The starting design was a nanobody directed at a DinB family protein.

Target sequence: MKTIIRMMDHMYWANARLFAVLHATADVNYDIIKLMNHIAAAEQVWLTRLEGKSSAHITIWESNDIASLGARLQENERQYKRYINELTEAQLDDQIQYQSQNGTAFQSSIGEILMHVALHGQYHRGQINRALRESSDNPISVDYIMFSRIDS

Starting nanobody: QVQLQQSGGGLVQAGGSLRLSCAASGRTSRIFAIGWFRQAPGKEREFVGGILAYGLYTTYADSVRGRFTISRDDAKATVYLQMNSLKPEDTAVYYCATLDAVSEDFGPDGYTIWGQGTQVTVSS

Modelled complex:
């Protein structure tokens, strides 16, 4: 439980980090906005699956500006914290049934899904940093180890 | 560019409560995090806790965890430190400070804009 909570805390921090830097920066590249929308949508899709609800409508909602995207990420954070606060250690092994976008059925534990959501976000934050480098901007540091130093 | 105005504080008996306020003005979009620090006479300044400007993440020093709560009112650009179950050891000057959005130093030394300080005195 503690490790998964720390991975999710890093996700919230990393999303807030990206938003804060990009919000303070003029003329954010559309490809970066697209990647941030993908992170936000995936977080929402997986939470909806964890709650046993339909996620079919989620991919149609996209933001064109950084402020609205930041609000979407913050709402995801609020909902994930509420969900996790009601979990017990034993429930991490509970199986969730869901369908991929093409309708294929899968089953995964709650713990595996939470770990996936955290890792999925970090993968795409790497793509955002590649896009920043290609436009000669500085990358945005979102490494877990940097997050771990906040309390030191 | 960013300015911090602190309020609250004062004298309270042990077991009491106080709420400190830290109001930000200027280019508040430049703020990544607001931290609370304290310094007792003859001691080093220590981190008390912090909150991100964008999101819900908070953190606390072990010495105050469970007794102090940090919250944010985005409409007022104000961060609060709610201090409960106060002890004489909590007596200090309390400072709020900001971490800039583009800073790469997330530890205590990365905080660059400071409020004026607020005295908190807890009598036994």
């Amino acid at each position: 439980m503690k490790t998964i909570i720390r991975m999710m805390d890093h996700m919230y921090w990393a999303n807030a980090r990206l938003f804060a830097v990009l919000h303070a920066t003029a003329d954010v590249n559309y490809d970066i906005i697209k990647l941030m929308n993908h992170i936000a949508a995936a977080e929402q899709v997986w939470l909806t699956r964890l709650e046993g609800k339909s996620s079919a409508h989620i991919t149609i909602w996209e933001s064109n500006d950084i402020a609205s995207l930041g609000a979407r990420l913050q709402e995801n954070e609020r909902q994930y914290k509420r969900y996790i606060n009601e979990l017990t250690e034993a429930q991490l092994d509970d199986q969730i049934q869901y369908q991929s976008q093409n309708g294929t059925a899968f089953q995964s534990s709650i713990g595996e899904i939470l770990m996936h959501v955290a890792l999925h976000g970090q993968y795409h934050r790497g793509q955002i940093n590649r896009a920043l480098r290609e436009s000669s901007d500085n990358p945005i540091s979102v490494d877990y180890i940097m997050f771990s130093r906040i309390d030191s | 560019q960013v300015q911090l105005q602190q309020s609250g504080g004062g004298l309270v008996q042990a077991g009491g409560s106080l709420r400190l306020s830290c109001a930000a003005s200027g280019r508040t979009s430049r703020i990544f995090a607001i931290g609370w620090f304290r310094q007792a006479p003859g001691k080093e300044r220590e981190f008390v806790g912090g909150i991100l400007a964008y999101g819900l993440y908070t953190t606390y020093a072990d010495s105050v965890r469970g007794r102090f709560t940090i919250s944010r009112d985005d409409a007022k650009a104000t961060v609060y430190l709610q201090m409960n179950s106060l002890k004489p050891e909590d007596t200090a000057v309390y400072y709020c400070a900001t971490l800039d959005a583009v800073s790469e130093d997330f530890g205590p030394d990365g905080y660059t804009i400071w409020g004026q300080g607020t005295q908190v005195t807890v009598s036994s």

Numbering is sequential along each chain, rather than by an antibody scheme. All structures and binding effects here were computed, and would need confirming by experiment.

The nanobody sat against a largely helical surface. From CDR1, F32 lay against target W13, R17 and A20. In CDR2, L52 met target W13, Y54 covered F19 and A20, L56 reached E77 and R78, Y57 met D9 and F147, and T59 reached I150 and D151. CDR3 gathered around target R17 through A101, S103, E104 and F106. Each candidate was compared with the parent sequence, the best design up to that point.

## Candidate 1: L56G

Binder L56 rested against target E77 and R78, with a backbone hydrogen bond to E77. The mutation L56G lowered predicted affinity sharply, and the parent sequence was kept. The complex could not be modelled reliably. Glycine removes the side chain and loosens the backbone, either of which may have unsettled CDR2.

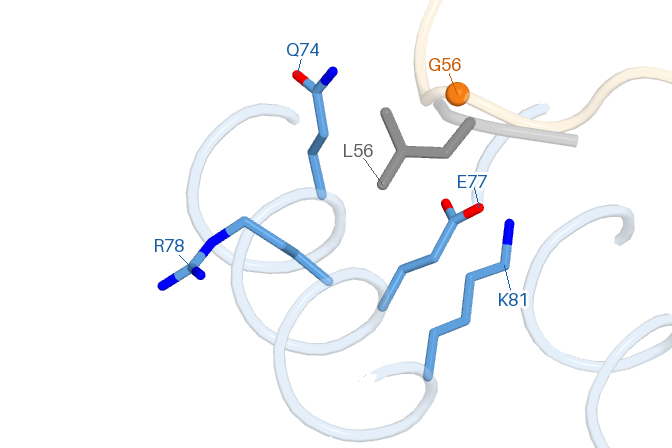
L56G near target Q74, E77, R78 and K81, with the old side chain gray, the new one orange and target residues blue. The close-ups each come from a single predicted structure, whose polar contacts are dashed; some don't hold up in repeat predictions, and the text doesn't count them.

## Candidate 2: A101V

In CDR3, A101 touched target A20 and hydrogen-bonded to R17 through its backbone. Of the parent sequence and the A101V variant, the better predicted binder was the variant, which became the new parent. Valine kept both interactions, and framework F47 gained contact with target D151. A somewhat larger nonpolar group probably filled the space beside A20 more fully.

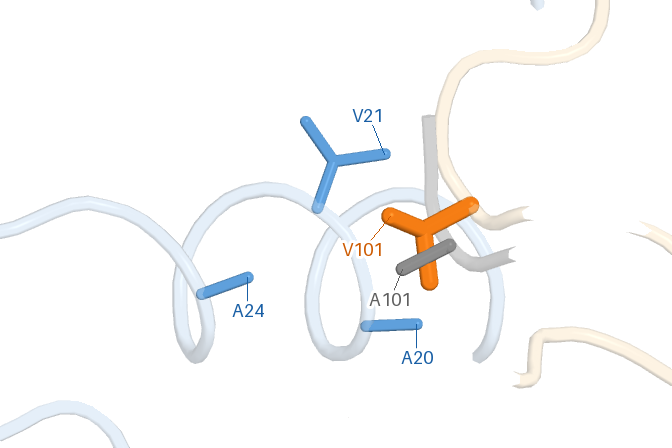
A101V beside target A20, V21 and A24.

## Candidate 3: S29F+L52Q+F106H

Binder S29 grazed target A24, L52 lay against W13, and F106 contacted W13, R17 and M146. Following S29F+L52Q+F106H, the nanobody was predicted to bind much less tightly, so the parent stayed. No dependable placement emerged. Making the side chains around target W13 more polar may have weakened a hydrophobic patch, though the added bulk at binder position 29 could also have contributed.

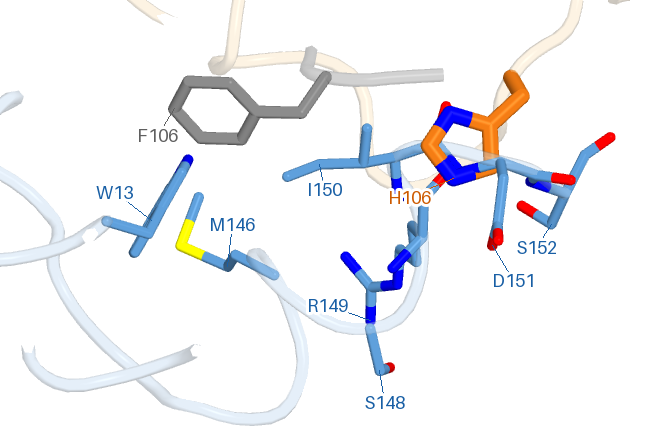
F106H, with the variant laid onto the earlier design's pose, near target W13, M146, I150 and D151.

## Candidate 4: L56P

In the parent, L56 leaned on target E77 and R78, and its backbone hydrogen-bonded to E77 and K81. With L56P, the nanobody was expected to bind far worse, and the mutation was dropped. Its position on the target was uncertain. Proline lacks an amide hydrogen and restricts the backbone, so it plausibly disrupted the loop shape behind those bonds.

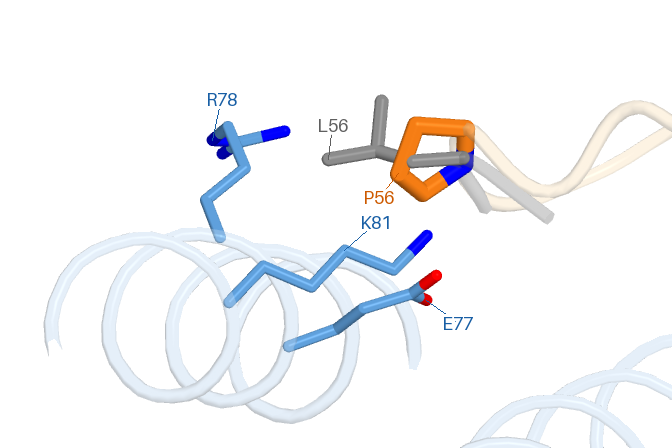
L56P near target E77, R78 and K81.

## Candidate 5: Y57K

The ring of binder Y57 lay against target D9 and F147, while its backbone bonded to E77. Taking on Y57K resulted in a predicted loss of binding, leaving the parent in place. Lysine formed a salt bridge with target D151 and binder F106 reached I150, but the tyrosine's contacts disappeared. Binder F32 and L52 also lost target W13, and F47 lost D151. The new charge pair apparently could not replace the ring's packing.

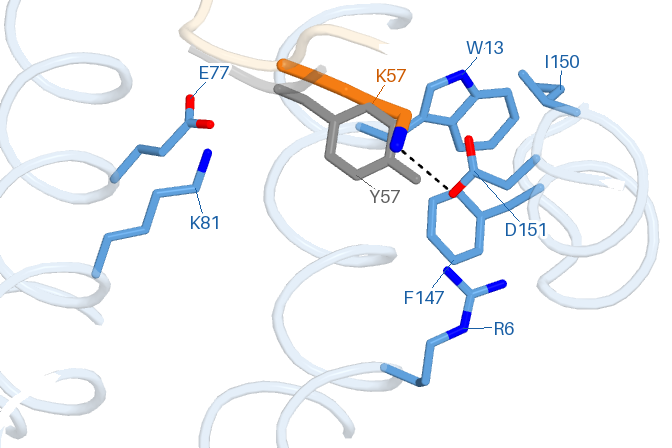
Y57K among target R6, W13, E77, F147, I150 and D151.

## Candidate 6: V102R

V102 in CDR3 only brushed target R17. The V102R variant's predicted affinity increased, and it became the parent sequence. Arginine likewise made only glancing contact with R17. Binder F106 gained target S141, while E104 lost its salt bridge to R17. These changes did not readily explain the gain.

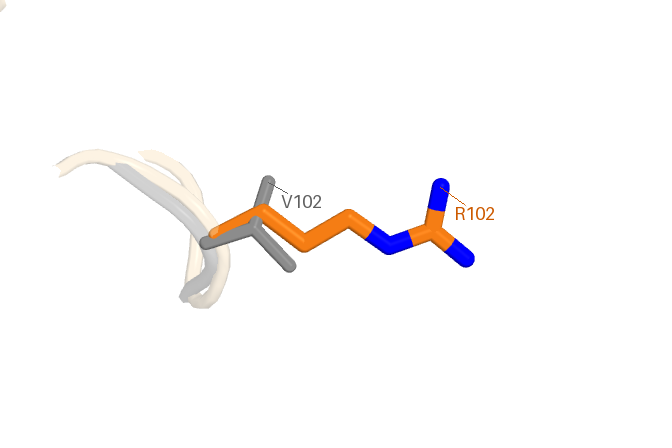
V102R, with no target residue close enough to be drawn.

## Candidate 7: Y54F+G55S+F106V

Binder Y54 covered target F19 and A20, G55 skimmed Q74 and E77, and F106 met W13, R17, S141 and M146. Together, Y54F+G55S+F106V raised predicted affinity greatly, and all three were carried forward.

F54 added target H23, and S55 hydrogen-bonded to E77. V106 kept W13 and M146, exchanging R17 and S141 for I150. Binder Y57 and T59 also settled against I150, and F32 reached A16, although L56 lost Q74 and V101 lost its backbone bond to R17. Closer nonpolar packing was a plausible explanation, but no single mutation could be credited.

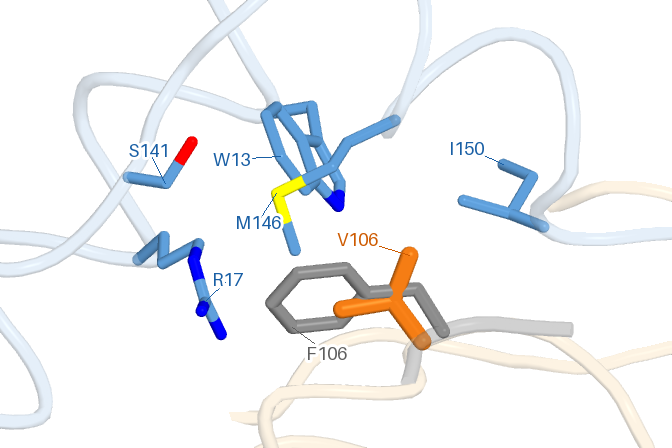
F106V among target W13, R17, S141, M146 and I150.

## Candidate 8: S55G

The mutation S55G restored glycine where serine hydrogen-bonded to target E77. Between parent and variant, neither was the clearly better predicted binder, so S55 was retained. Glycine scarcely reached Q74 and E77; binder L56 regained Q74, while framework R72 lost its hydrogen bond to it. The serine seemed dispensable, suggesting that the preceding gain came mainly from Y54F, F106V or both.

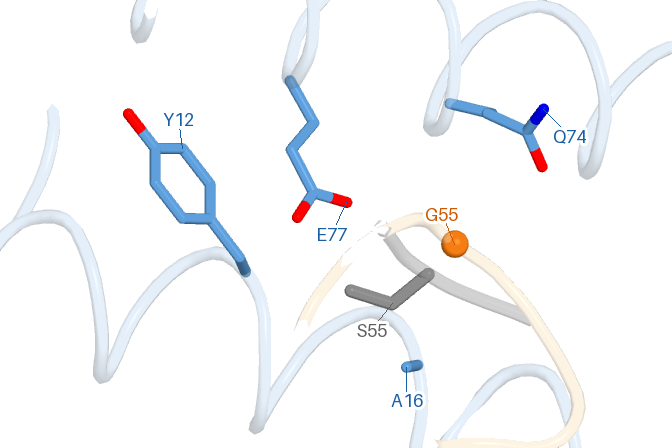
S55G near target Y12, A16, Q74 and E77.

## Candidate 9: F54A

Binder F54 spanned target F19, A20 and H23. After F54A, the nanobody was modelled as binding less tightly, and the parent was kept. Alanine touched A16 and F19 but lost A20 and H23. A methyl group was probably too small to cover this patch as the ring had.

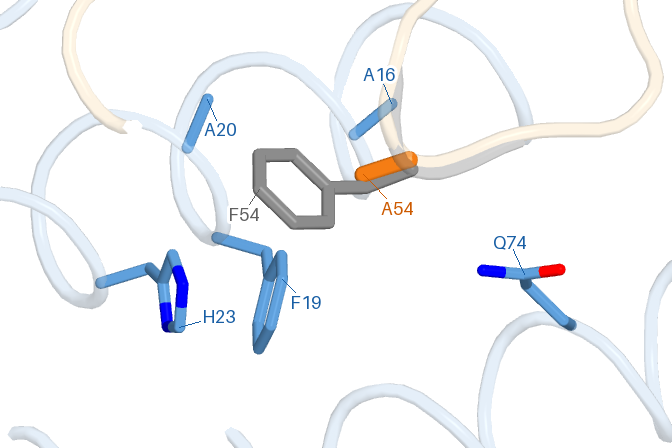
F54A facing target A16, F19, A20 and H23.

## Candidate 10: F32P

In CDR1, F32 nestled against target W13, A16 and R17. With F32P made, predicted binding was far worse, and the parent stood. No trustworthy bound arrangement was found. Proline both removed a central aromatic ring and constrained the loop, and either could have accounted for the loss.

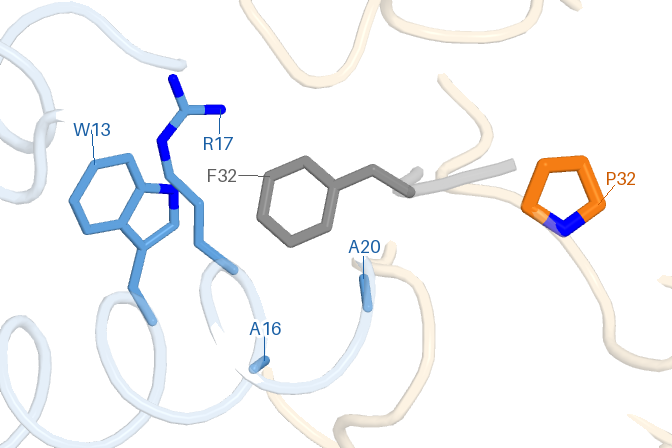
F32P, with the variant laid onto the earlier design's pose, near target W13, A16, R17 and A20.

## Candidate 11: G107V

G107 in CDR3 lay at the fringe of target R149 and I150. The computed result of G107V was a loss of binding, so glycine stayed. Valine did make contact with R149. The loop may have needed glycine's small size or backbone freedom more than it benefited from that contact.

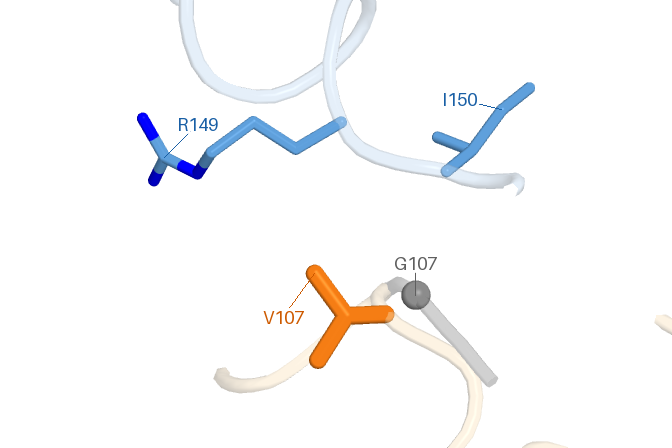
G107V beside target R149 and I150.

## Candidate 12: Y57F

Binder Y57 now contacted target D9, F147 and I150, with its backbone bonded to E77. The Y57F variant's predicted affinity was roughly maintained, and the parent was not replaced. Phenylalanine preserved all these interactions. Taken with the lysine result, this suggested that the ring mattered and the hydroxyl added little.

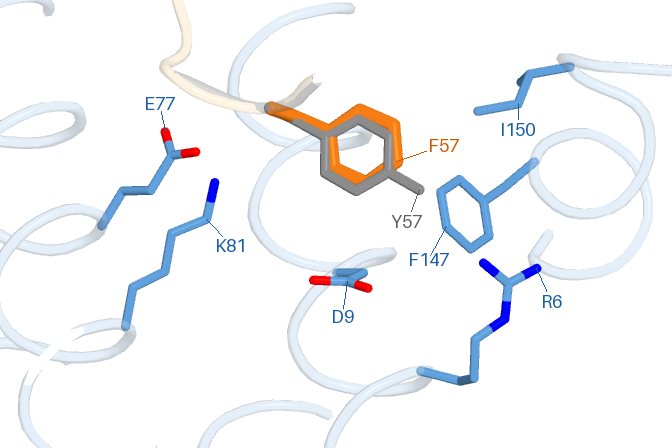
Y57F among target R6, D9, E77, F147 and I150.

## Candidate 13: F54M+R102S+G107A

Binder F54 covered target F19, A20 and H23, and G107 skirted R149 and I150. In the current parent, R102 lay against target I140 and hydrogen-bonded to the backbone of N138. The combination F54M+R102S+G107A cut predicted affinity steeply and was set aside.

M54 kept F19 and made a backbone bond to Q74, but lost A20 and H23. S102 had no consistent contact, A107 touched R149, and binder R72 lost its bond to Q74. Reduced coverage from positions 54 and 102 may have contributed, as may losing the glycine, but the effects could not be separated.

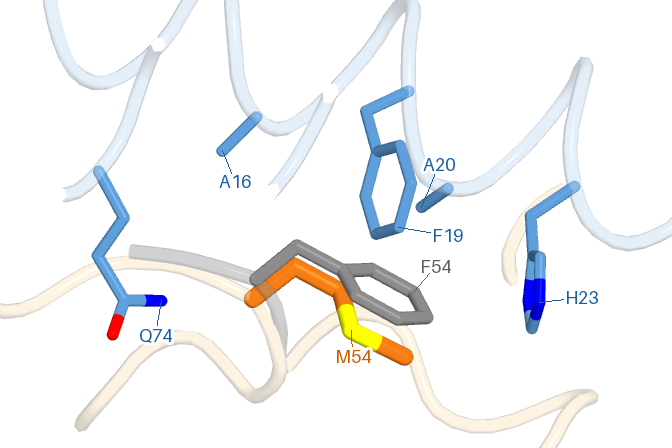
F54M near target A16, F19, A20, H23 and Q74.

## Candidate 14: S55R+V101L+R102V

Binder S55 bonded to target E77, V101 touched A20, and R102 reached N138 and I140. Of the parent sequence and S55R+V101L+R102V, the parent was by far the better predicted binder and was retained. The variant had no convincing bound model. Crowding at positions 55 or 101 was possible, and the mutations also undid the earlier favorable V102R, so the cause remained unresolved.

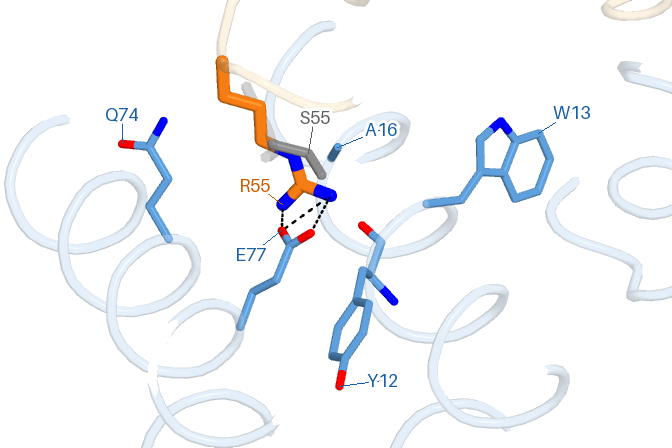
S55R near target Y12, W13, A16, Q74 and E77.

## Candidate 15: L56F

Binder L56 still lay along target E77 and R78, with backbone bonds to E77 and K81. Following L56F, the nanobody was expected to bind about as tightly as the parent, which was kept. Phenylalanine preserved these interactions and added Q74, while binder Y57 gained a hydrogen bond to target R6. The site seemed to have room for a ring without rewarding it.

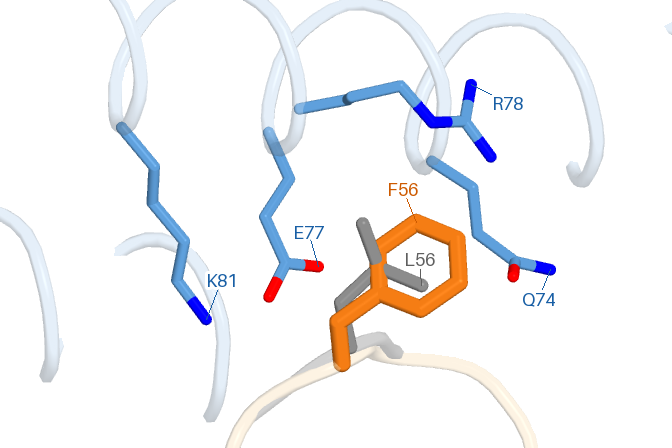
L56F along target Q74, E77, R78 and K81.

## Candidate 16: F54D+L56Y+V106L

Binder F54 met target F19, A20 and H23; L56 met E77, R78 and K81; and V106 met W13, M146 and I150. With F54D+L56Y+V106L, modelled binding was much worse, and the parent remained.

D54 retained only F19, Y56 made the same contacts as phenylalanine had, and L106 traded I150 for R17. Binder F32 lost target A16, T59 lost its packing with I150, and R102 lost its bond to N138. A charge on the largely nonpolar F19 patch and looser packing around I150 were plausible causes, though neither was tested alone.

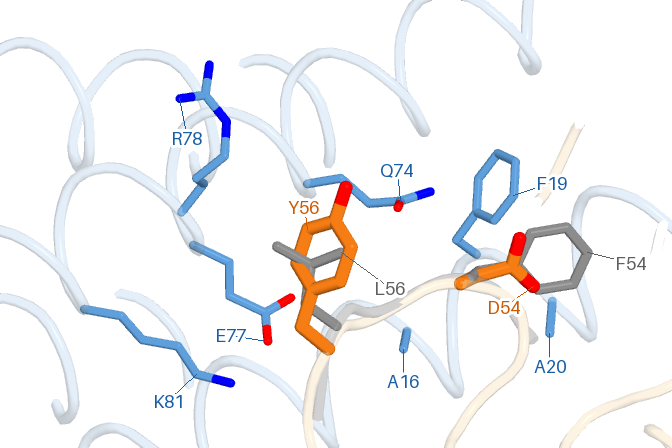
L56Y and F54D near target A16, F19, A20, Q74, E77, R78 and K81.

## Candidate 17: L56E

The mutation L56E replaced the leucine that rested on target E77 and R78 and made backbone bonds to E77 and K81. It brought no appreciable change in predicted binding, and leucine was retained. Glutamate formed a salt bridge with R78 and kept the E77 bond but lost the one to K81. Binder R102 gained a salt bridge with target D137. These charge pairs may merely have offset the lost interactions and the cost of shedding water.

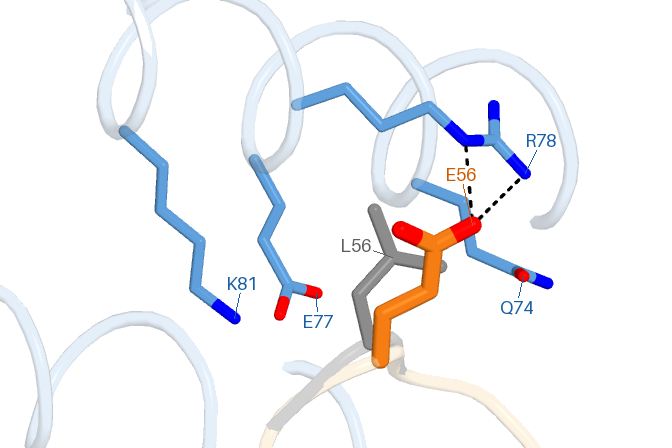
L56E along target Q74, E77, R78 and K81.

## The final design

The best design was candidate 7, carrying Y54F+G55S+A101V+V102R+F106V. It had a confidently modelled interface and was predicted to bind far better than the start.

Final nanobody: QVQLQQSGGGLVQAGGSLRLSCAASGRTSRIFAIGWFRQAPGKEREFVGGILAFSLYTTYADSVRGRFTISRDDAKATVYLQMNSLKPEDTAVYYCATLDVRSEDVGPDGYTIWGQGTQVTVSS

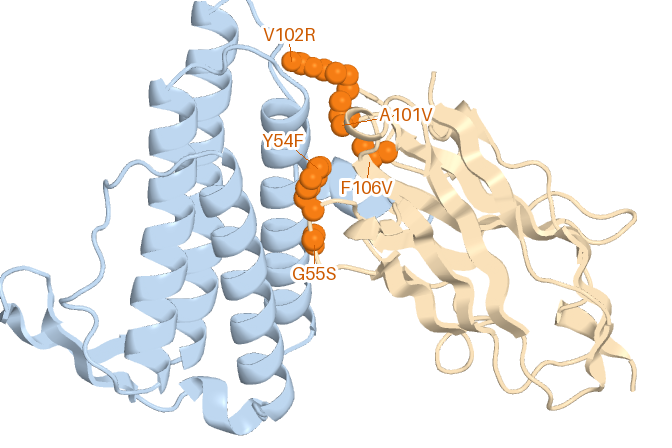
The whole final complex, with the target pale blue, the binder pale orange and side chains that differ from the start as orange spheres.

## What the target wants

The predictions favored nonpolar coverage of the target's helical face. Binder F32, L52 and V106 surrounded target W13, F54 covered F19, A20 and H23, and valine suited position 101 beside A20. Position 57 favored an aromatic ring, tyrosine or phenylalanine, against target F147 and I150. The preferences at 52 and 106 were less certain, resting only on combined mutations.

Arginine was favored over valine at binder position 102, where it ultimately reached target N138 and I140. Position 55 accepted serine or glycine. Position 56 accepted leucine, phenylalanine or glutamate, all of which kept the backbone bond to target E77.

The predictions argued against glycine or proline at binder position 56, proline at 32, alanine at 54, lysine at 57 and valine in place of G107. Polar replacements facing target W13 or F19 were also suspect, though tested only in combinations. New salt bridges did not improve predicted binding when they replaced existing packing.